Designing a minibinder for Blumeria hordei thioredoxin

The binder covers a patch of Blumeria hordei thioredoxin made mostly of loops, with helices at its edges. The patch offers a tryptophan, several aliphatic side chains, a lysine and backbone groups available for hydrogen bonds. None of these binders has been made or tested, and all structures and binding effects are computed.

Target sequence: MVIHTITSLDGYRELVRNHERVVVQFTADWCGPCKTIAPKLQELSEEFKNIHFTSANVDHSLDLCAEFNIKSIPSFIAVKNGNKNGHIVGGSYSSLRQIIEDLARP

Starting binder: NNNESEEEKEAKRRAIPKLILRVRSAILGEIDNFFERLGDESELSKRLRRIAKRIVDIIMDRIEEILLRMV

Modelled complex:
Amino acid sequence: MVIHTITSLDGYRELVRNHERVVVQFTADWCGPCKTIAPKLQELSEEFKNIHFTSANVDHSLDLCAEFNIKSIPSFIAVKNGNKNGHIVGGSYSSLRQIIEDLARP
Amino acid sequence: NNNESEEEKEAKRRAIPKLILRVRSAILGEIDNFFERLGDESELSKRLRRIAKRIVDIIMDRIEEILLRMV
Repeated sequence: MVIHTITSLDGYRELVRNHERVVVQFTADWCGPCKTIAPKLQELSEEFKNIHFTSANVDHSLDLCAEFNIKSIPSFIAVKNGNKNGHIVGGSYSSLRQIIEDLARP
Repeated sequence: NNNESEEEKEAKRRAIPKLILRVRSAILGEIDNFFERLGDESELSKRLRRIAKRIVDIIMDRIEEILLRMV
């Protein structure tokens, strides 16, 4: 599996300590656009192997949503060396790909 | 409402943002679906899409504020 799950702020902090490049998708089972973008996110995870792809379910991760001010889903956070590198709101593949290409750069 | 325990009030404070997030996400998603079905990529269409979503954000922020004050 190339998309890993995090459920807490502590889990997020451990993740970014251990991985140089991280993408977090904020999602939920009731979110149609999240399901629509999911296969494309899977494809990106196979293309960009230097990035650790993760998901957080907003129904179970309120502390994470508060930390990143997530007010709607899908939303994506890109993190490089523990620092926020990008943030998108919505399910635009072109926006998602842009942020991921940016994050993948050395 | 005023007879609620502090535990019940705290539960409402946690539930309100979840509800607002879900409603906001659904409305923003429907706006995106509408513009995707139109297929119009003109600058006017892109601006209308952004304006519509900003209006939703303003309204939902206001509703959340009101609901939290009622707790």

On the binder's first helix, K18, L21, R22, R24 and S25 meet the target, while D61 on its second helix forms a salt bridge with target K71. Each mutant is built on and compared with the template, the best design so far.

Is binding preserved in the E43R mutant?

Result: Yes, it is predicted to be essentially preserved, and the template stays. Neither side chain at this second-helix position has a lasting contact with the target.

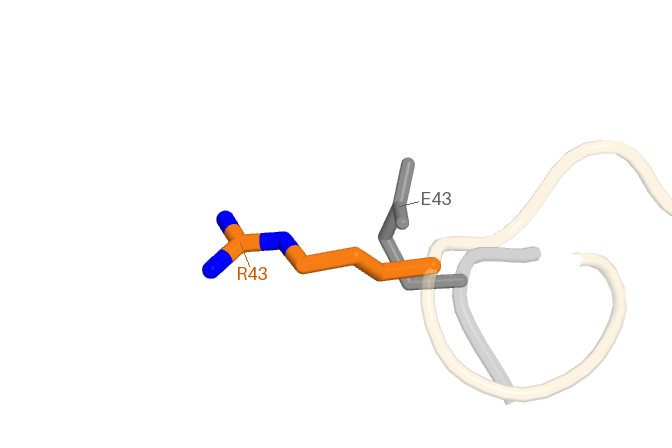
E43R is shown with the old side chain in gray and the new in orange, and no target residue, otherwise blue, is near enough to appear. Here and below, any dashes link polar atoms that lie close in one sampled model; only those that persist from model to model count as bonds in the text.

Does L21M with R24A enhance binding?

Result: No, the pair reduces predicted binding. Methionine keeps leucine's contacts with target V58, I70 and K71 but loses W30 and I73. Alanine gives up arginine's hydrogen bond to the target K71 backbone and only grazes K71 and S72. Binder K18 also leaves target L62. Either edit could be responsible.

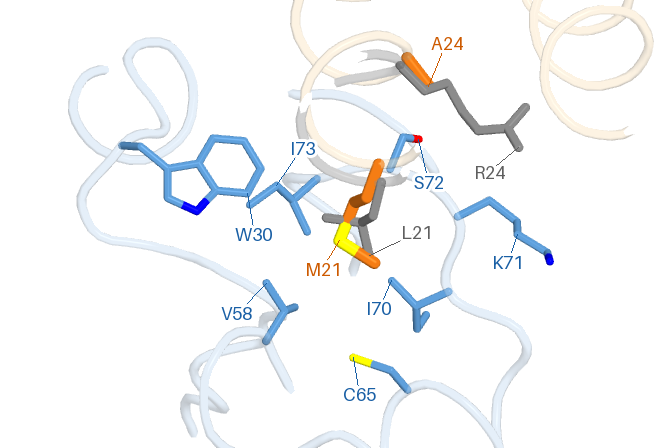
L21M and R24A are shown with target W30, V58, I70, K71, S72 and I73.

Does L21N with D61W give better affinity than the template has?

Result: No, far poorer predicted affinity. The edits put a polar amide in a hydrophobic site and remove the acid that pairs with target K71. The mutant cannot be placed reliably, so its contacts are unknown.

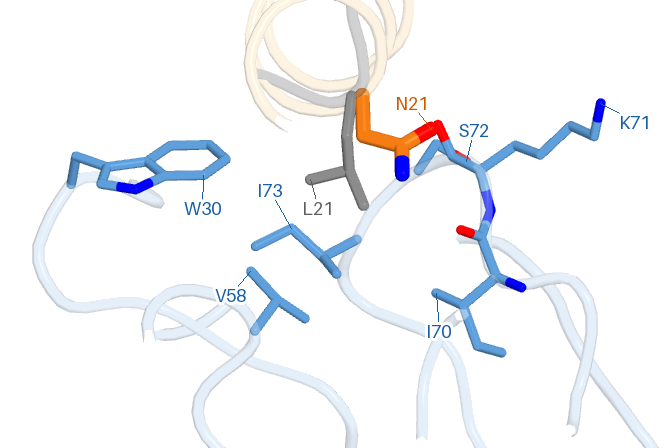
L21N is laid onto the earlier design's pose, beside target W30, V58, I70 and I73.

Is binding preserved with K18V?

Result: No, modelled binding is reduced. Valine still rests against target L62 but cannot replace lysine's hydrogen bond to the target D59 backbone, which probably explains the loss.

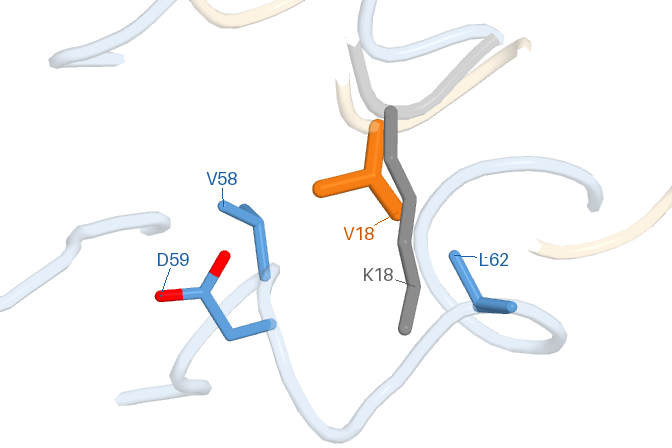
K18V is shown with target V58, D59 and L62.

Does L21Q enhance binding?

Result: No, it is predicted to reduce binding. Glutamine keeps target V58 and hydrogen-bonds to the I70 backbone, but loses leucine's other packing. Binder K18 also loses its bond to target D59. The new polar contact seems a poor exchange.

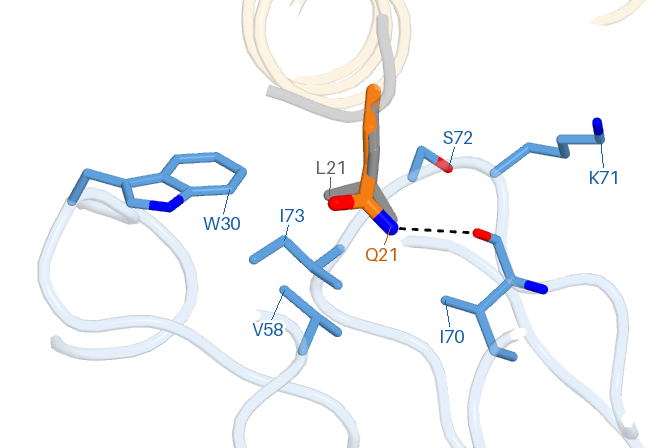
L21Q is shown with target W30, V58, I70 and I73.

Does R24E give better affinity than the template has?

Result: No, far poorer computed affinity. Glutamate removes a positive charge close to target K71, which looks attractive, yet it forms no salt bridge and loses both the K71 backbone bond and the S72 contact. Binder L21 trades target W30 and I73 for S72. Fit apparently outweighs charge here.

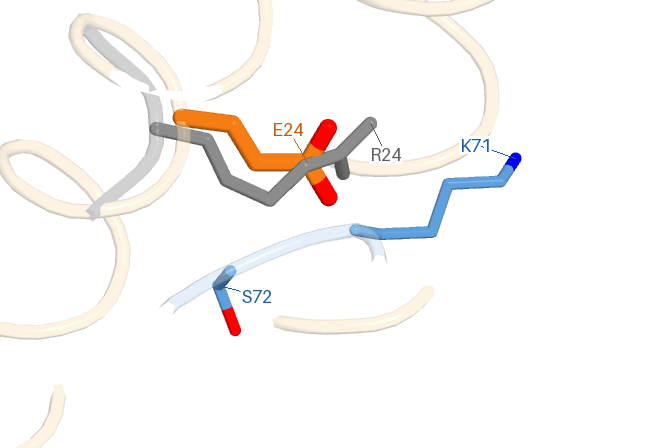
R24E is shown with target K71 and S72.

Is binding preserved in the L21W mutant?

Result: No, predicted binding is greatly reduced, and no dependable bound arrangement emerges. Tryptophan may be too bulky for leucine's place among target W30, V58, I70 and I73.

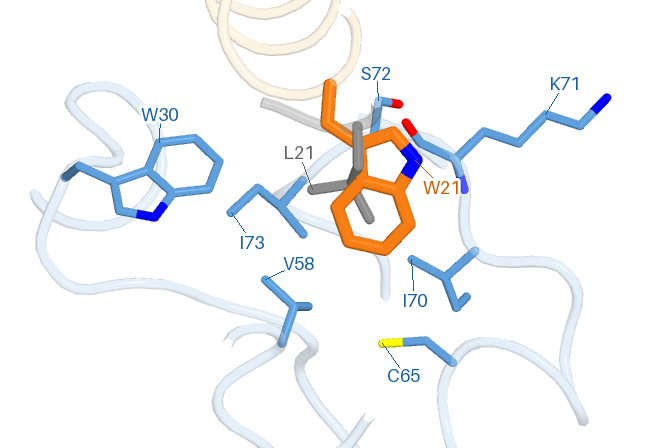
L21W is shown with target W30, V58, C65, I70 and I73.

Does L28P with D61F enhance binding?

Result: No, it sharply reduces modelled binding and leaves the binder's placement uncertain. Binder L28 only brushes target S72, but proline could distort the first helix, and phenylalanine cannot form a salt bridge with target K71. The two effects cannot be separated.

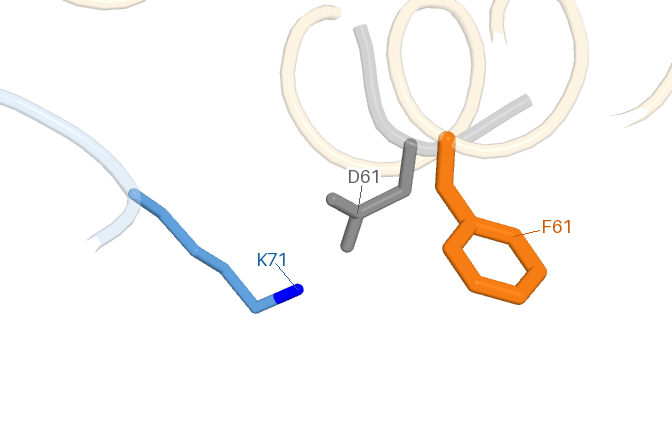
D61F is shown with target K71.

Does L21I give better affinity than the template has?

Result: Yes, better predicted affinity, and this becomes the template. Isoleucine keeps target W30 and K71 but gives up V58, I70 and I73. Binder E64 replaces D61 as the salt-bridge partner of target K71, and the charge of binder R24 no longer crowds that lysine. Binder S25 loses target S72. Since packing is lost, the gain may come from the rearranged charges.

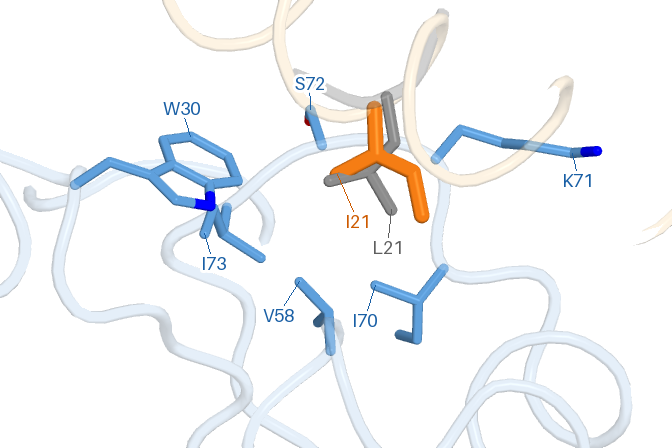
L21I is shown with target W30, V58, I70, K71 and I73.

Is binding preserved with L48M?

Result: Yes, essentially preserved in the prediction, so the template is unchanged. Neither hydrophobic residue at this second-helix position steadily engages the target.

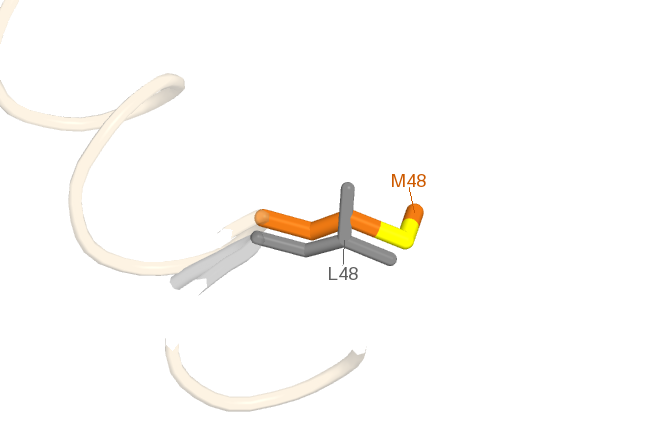
L48M is shown with no target residue nearby.

Does S25H enhance binding?

Result: No, it greatly reduces predicted binding. Histidine keeps target W30 and reaches C31 and P33, but loses serine's hydrogen bond to the target I73 backbone. A small hydroxyl probably suits this spot better than a ring.

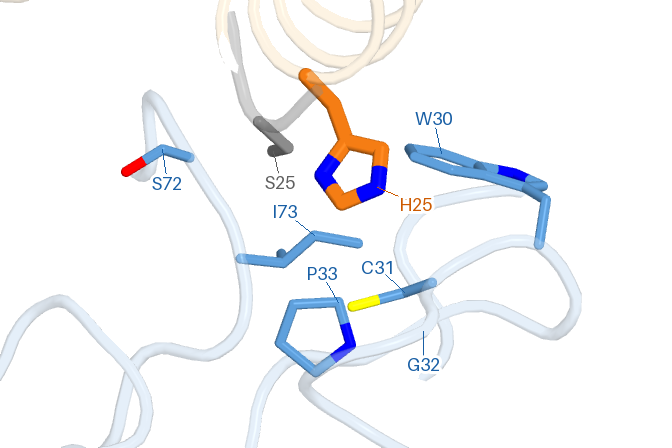
S25H is shown with target W30, C31, P33 and I73.

Does R24M give better affinity than the template has?

Result: No, poorer expected affinity. Both side chains lie against target K71 and S72, and binder I21 even gains target V58, so the contacts do not explain the decline.

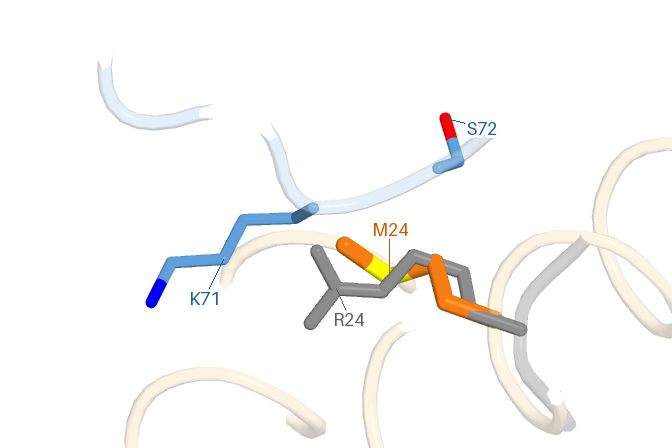
R24M is shown with target K71 and S72.

Is binding preserved when I20L and G29A come together?

Result: Preserved and improved in the prediction, and both edits enter the template. Leucine skims target K71, as isoleucine does. Alanine adds a contact with target P33 that glycine lacks, while binder I21 loses target W30. The added methyl may help through packing or by steadying the first helix, but neither edit is tried alone.

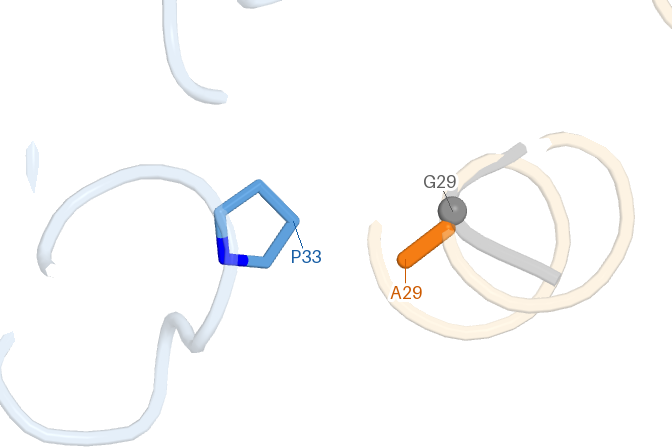
G29A is shown with target P33.

Does R24A by itself enhance binding?

Result: No, it reduces computed binding. Alanine scarcely reaches target K71 and S72, and binder A29 loses target P33. A restored salt bridge from binder D61 to target K71 apparently does not compensate.

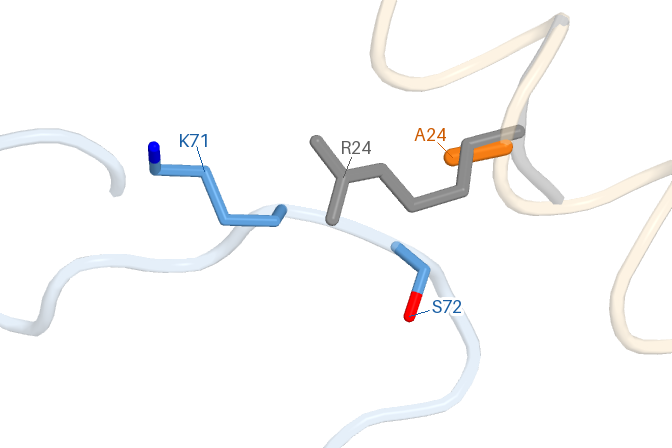
R24A is shown with target K71 and S72.

Does R14E give better affinity than the template has?

Result: No, about equal predicted affinity, so arginine stays. Glutamate at this first-helix position sits more closely against target L62, with no evident benefit.

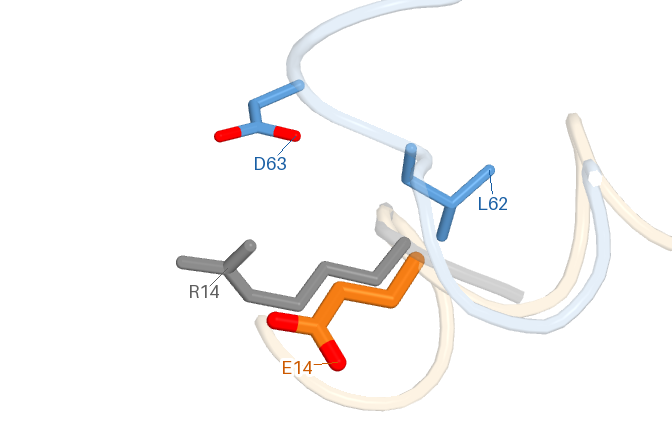
R14E is shown with target L62 and D63.

Is binding preserved when E43R is made on the current template?

Result: Yes, modelled binding is essentially preserved, and the edit is not kept. The position still has no steady partner on the target, which may be why either charge serves.

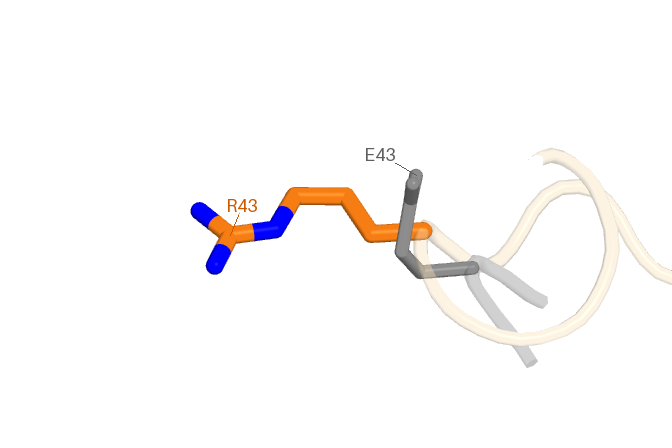
E43R is shown with no target residue in range.

Does P17T enhance binding?

Result: Yes, it enhances predicted binding and joins the template. Proline makes no lasting target contact, and threonine only brushes target L62, which explains little. Restoring a backbone amide hydrogen may make the first helix more regular.

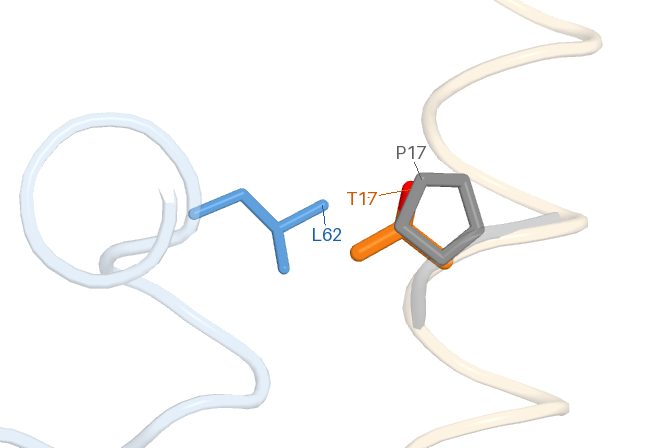
P17T is shown with target L62.

Does R22E with R24K give better affinity than the template has?

Result: No, far poorer predicted affinity. Glutamate still meets target W30, lysine still meets target K71 and S72, and binder S25 gains packing against target I73, so the contacts leave the drop unexplained. Arginine's flat, charged group may matter at either position, perhaps by stacking on the tryptophan.

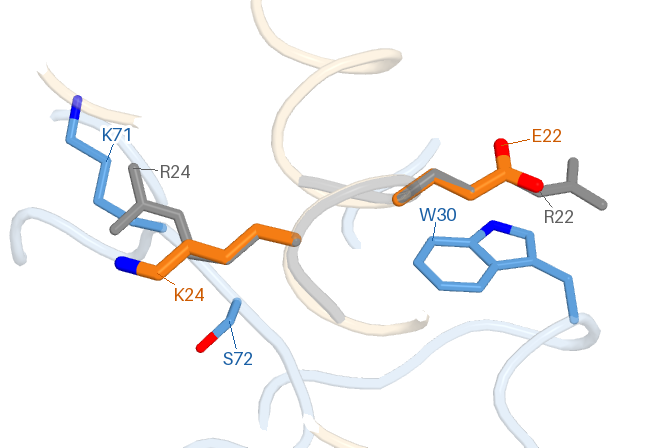
R22E and R24K are shown with target W30, K71 and S72.

The best design overall carries P17T, I20L, L21I and G29A, and is predicted to bind far better than the starting binder. Its interface is modelled with confidence, and there binder I21 does contact target W30, while binder R14 rests on target L62.

Final binder: NNNESEEEKEAKRRAITKLLIRVRSAILAEIDNFFERLGDESELSKRLRRIAKRIVDIIMDRIEEILLRMV

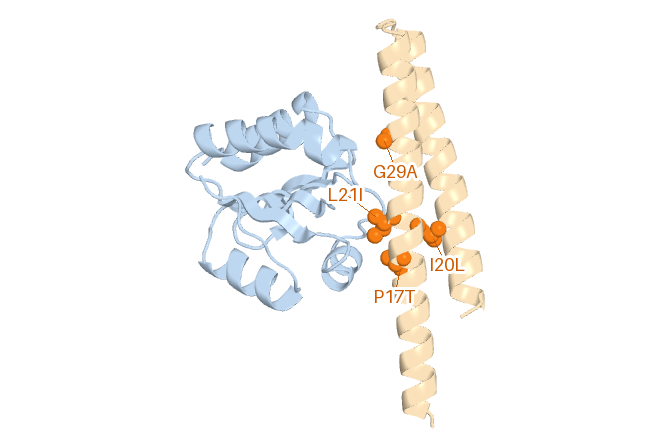
The final complex is shown with the target in pale blue, the binder in pale orange and the side chains that differ from the start as orange spheres.

Against this target, the predictions favor a helix with isoleucine at binder position 21, against target W30 and K71, flanked by hydrogen bonds to the target backbone: binder K18 to target D59, and the small binder S25 to target I73. They favor arginine at binder position 24, along target K71 and S72, and support keeping binder R22 on target W30, though it is never edited alone. The best design also offers target K71 an acid from the second helix. Threonine is preferred to proline at binder position 17, and binder L20 and A29 are favored as a pair, with the alanine on target P33.

The predictions argue against polar or very bulky side chains at binder position 21, valine at 18, histidine at 25, and alanine, methionine or glutamate at 24. The edits tried at binder positions 14, 43 and 48 make little predicted difference.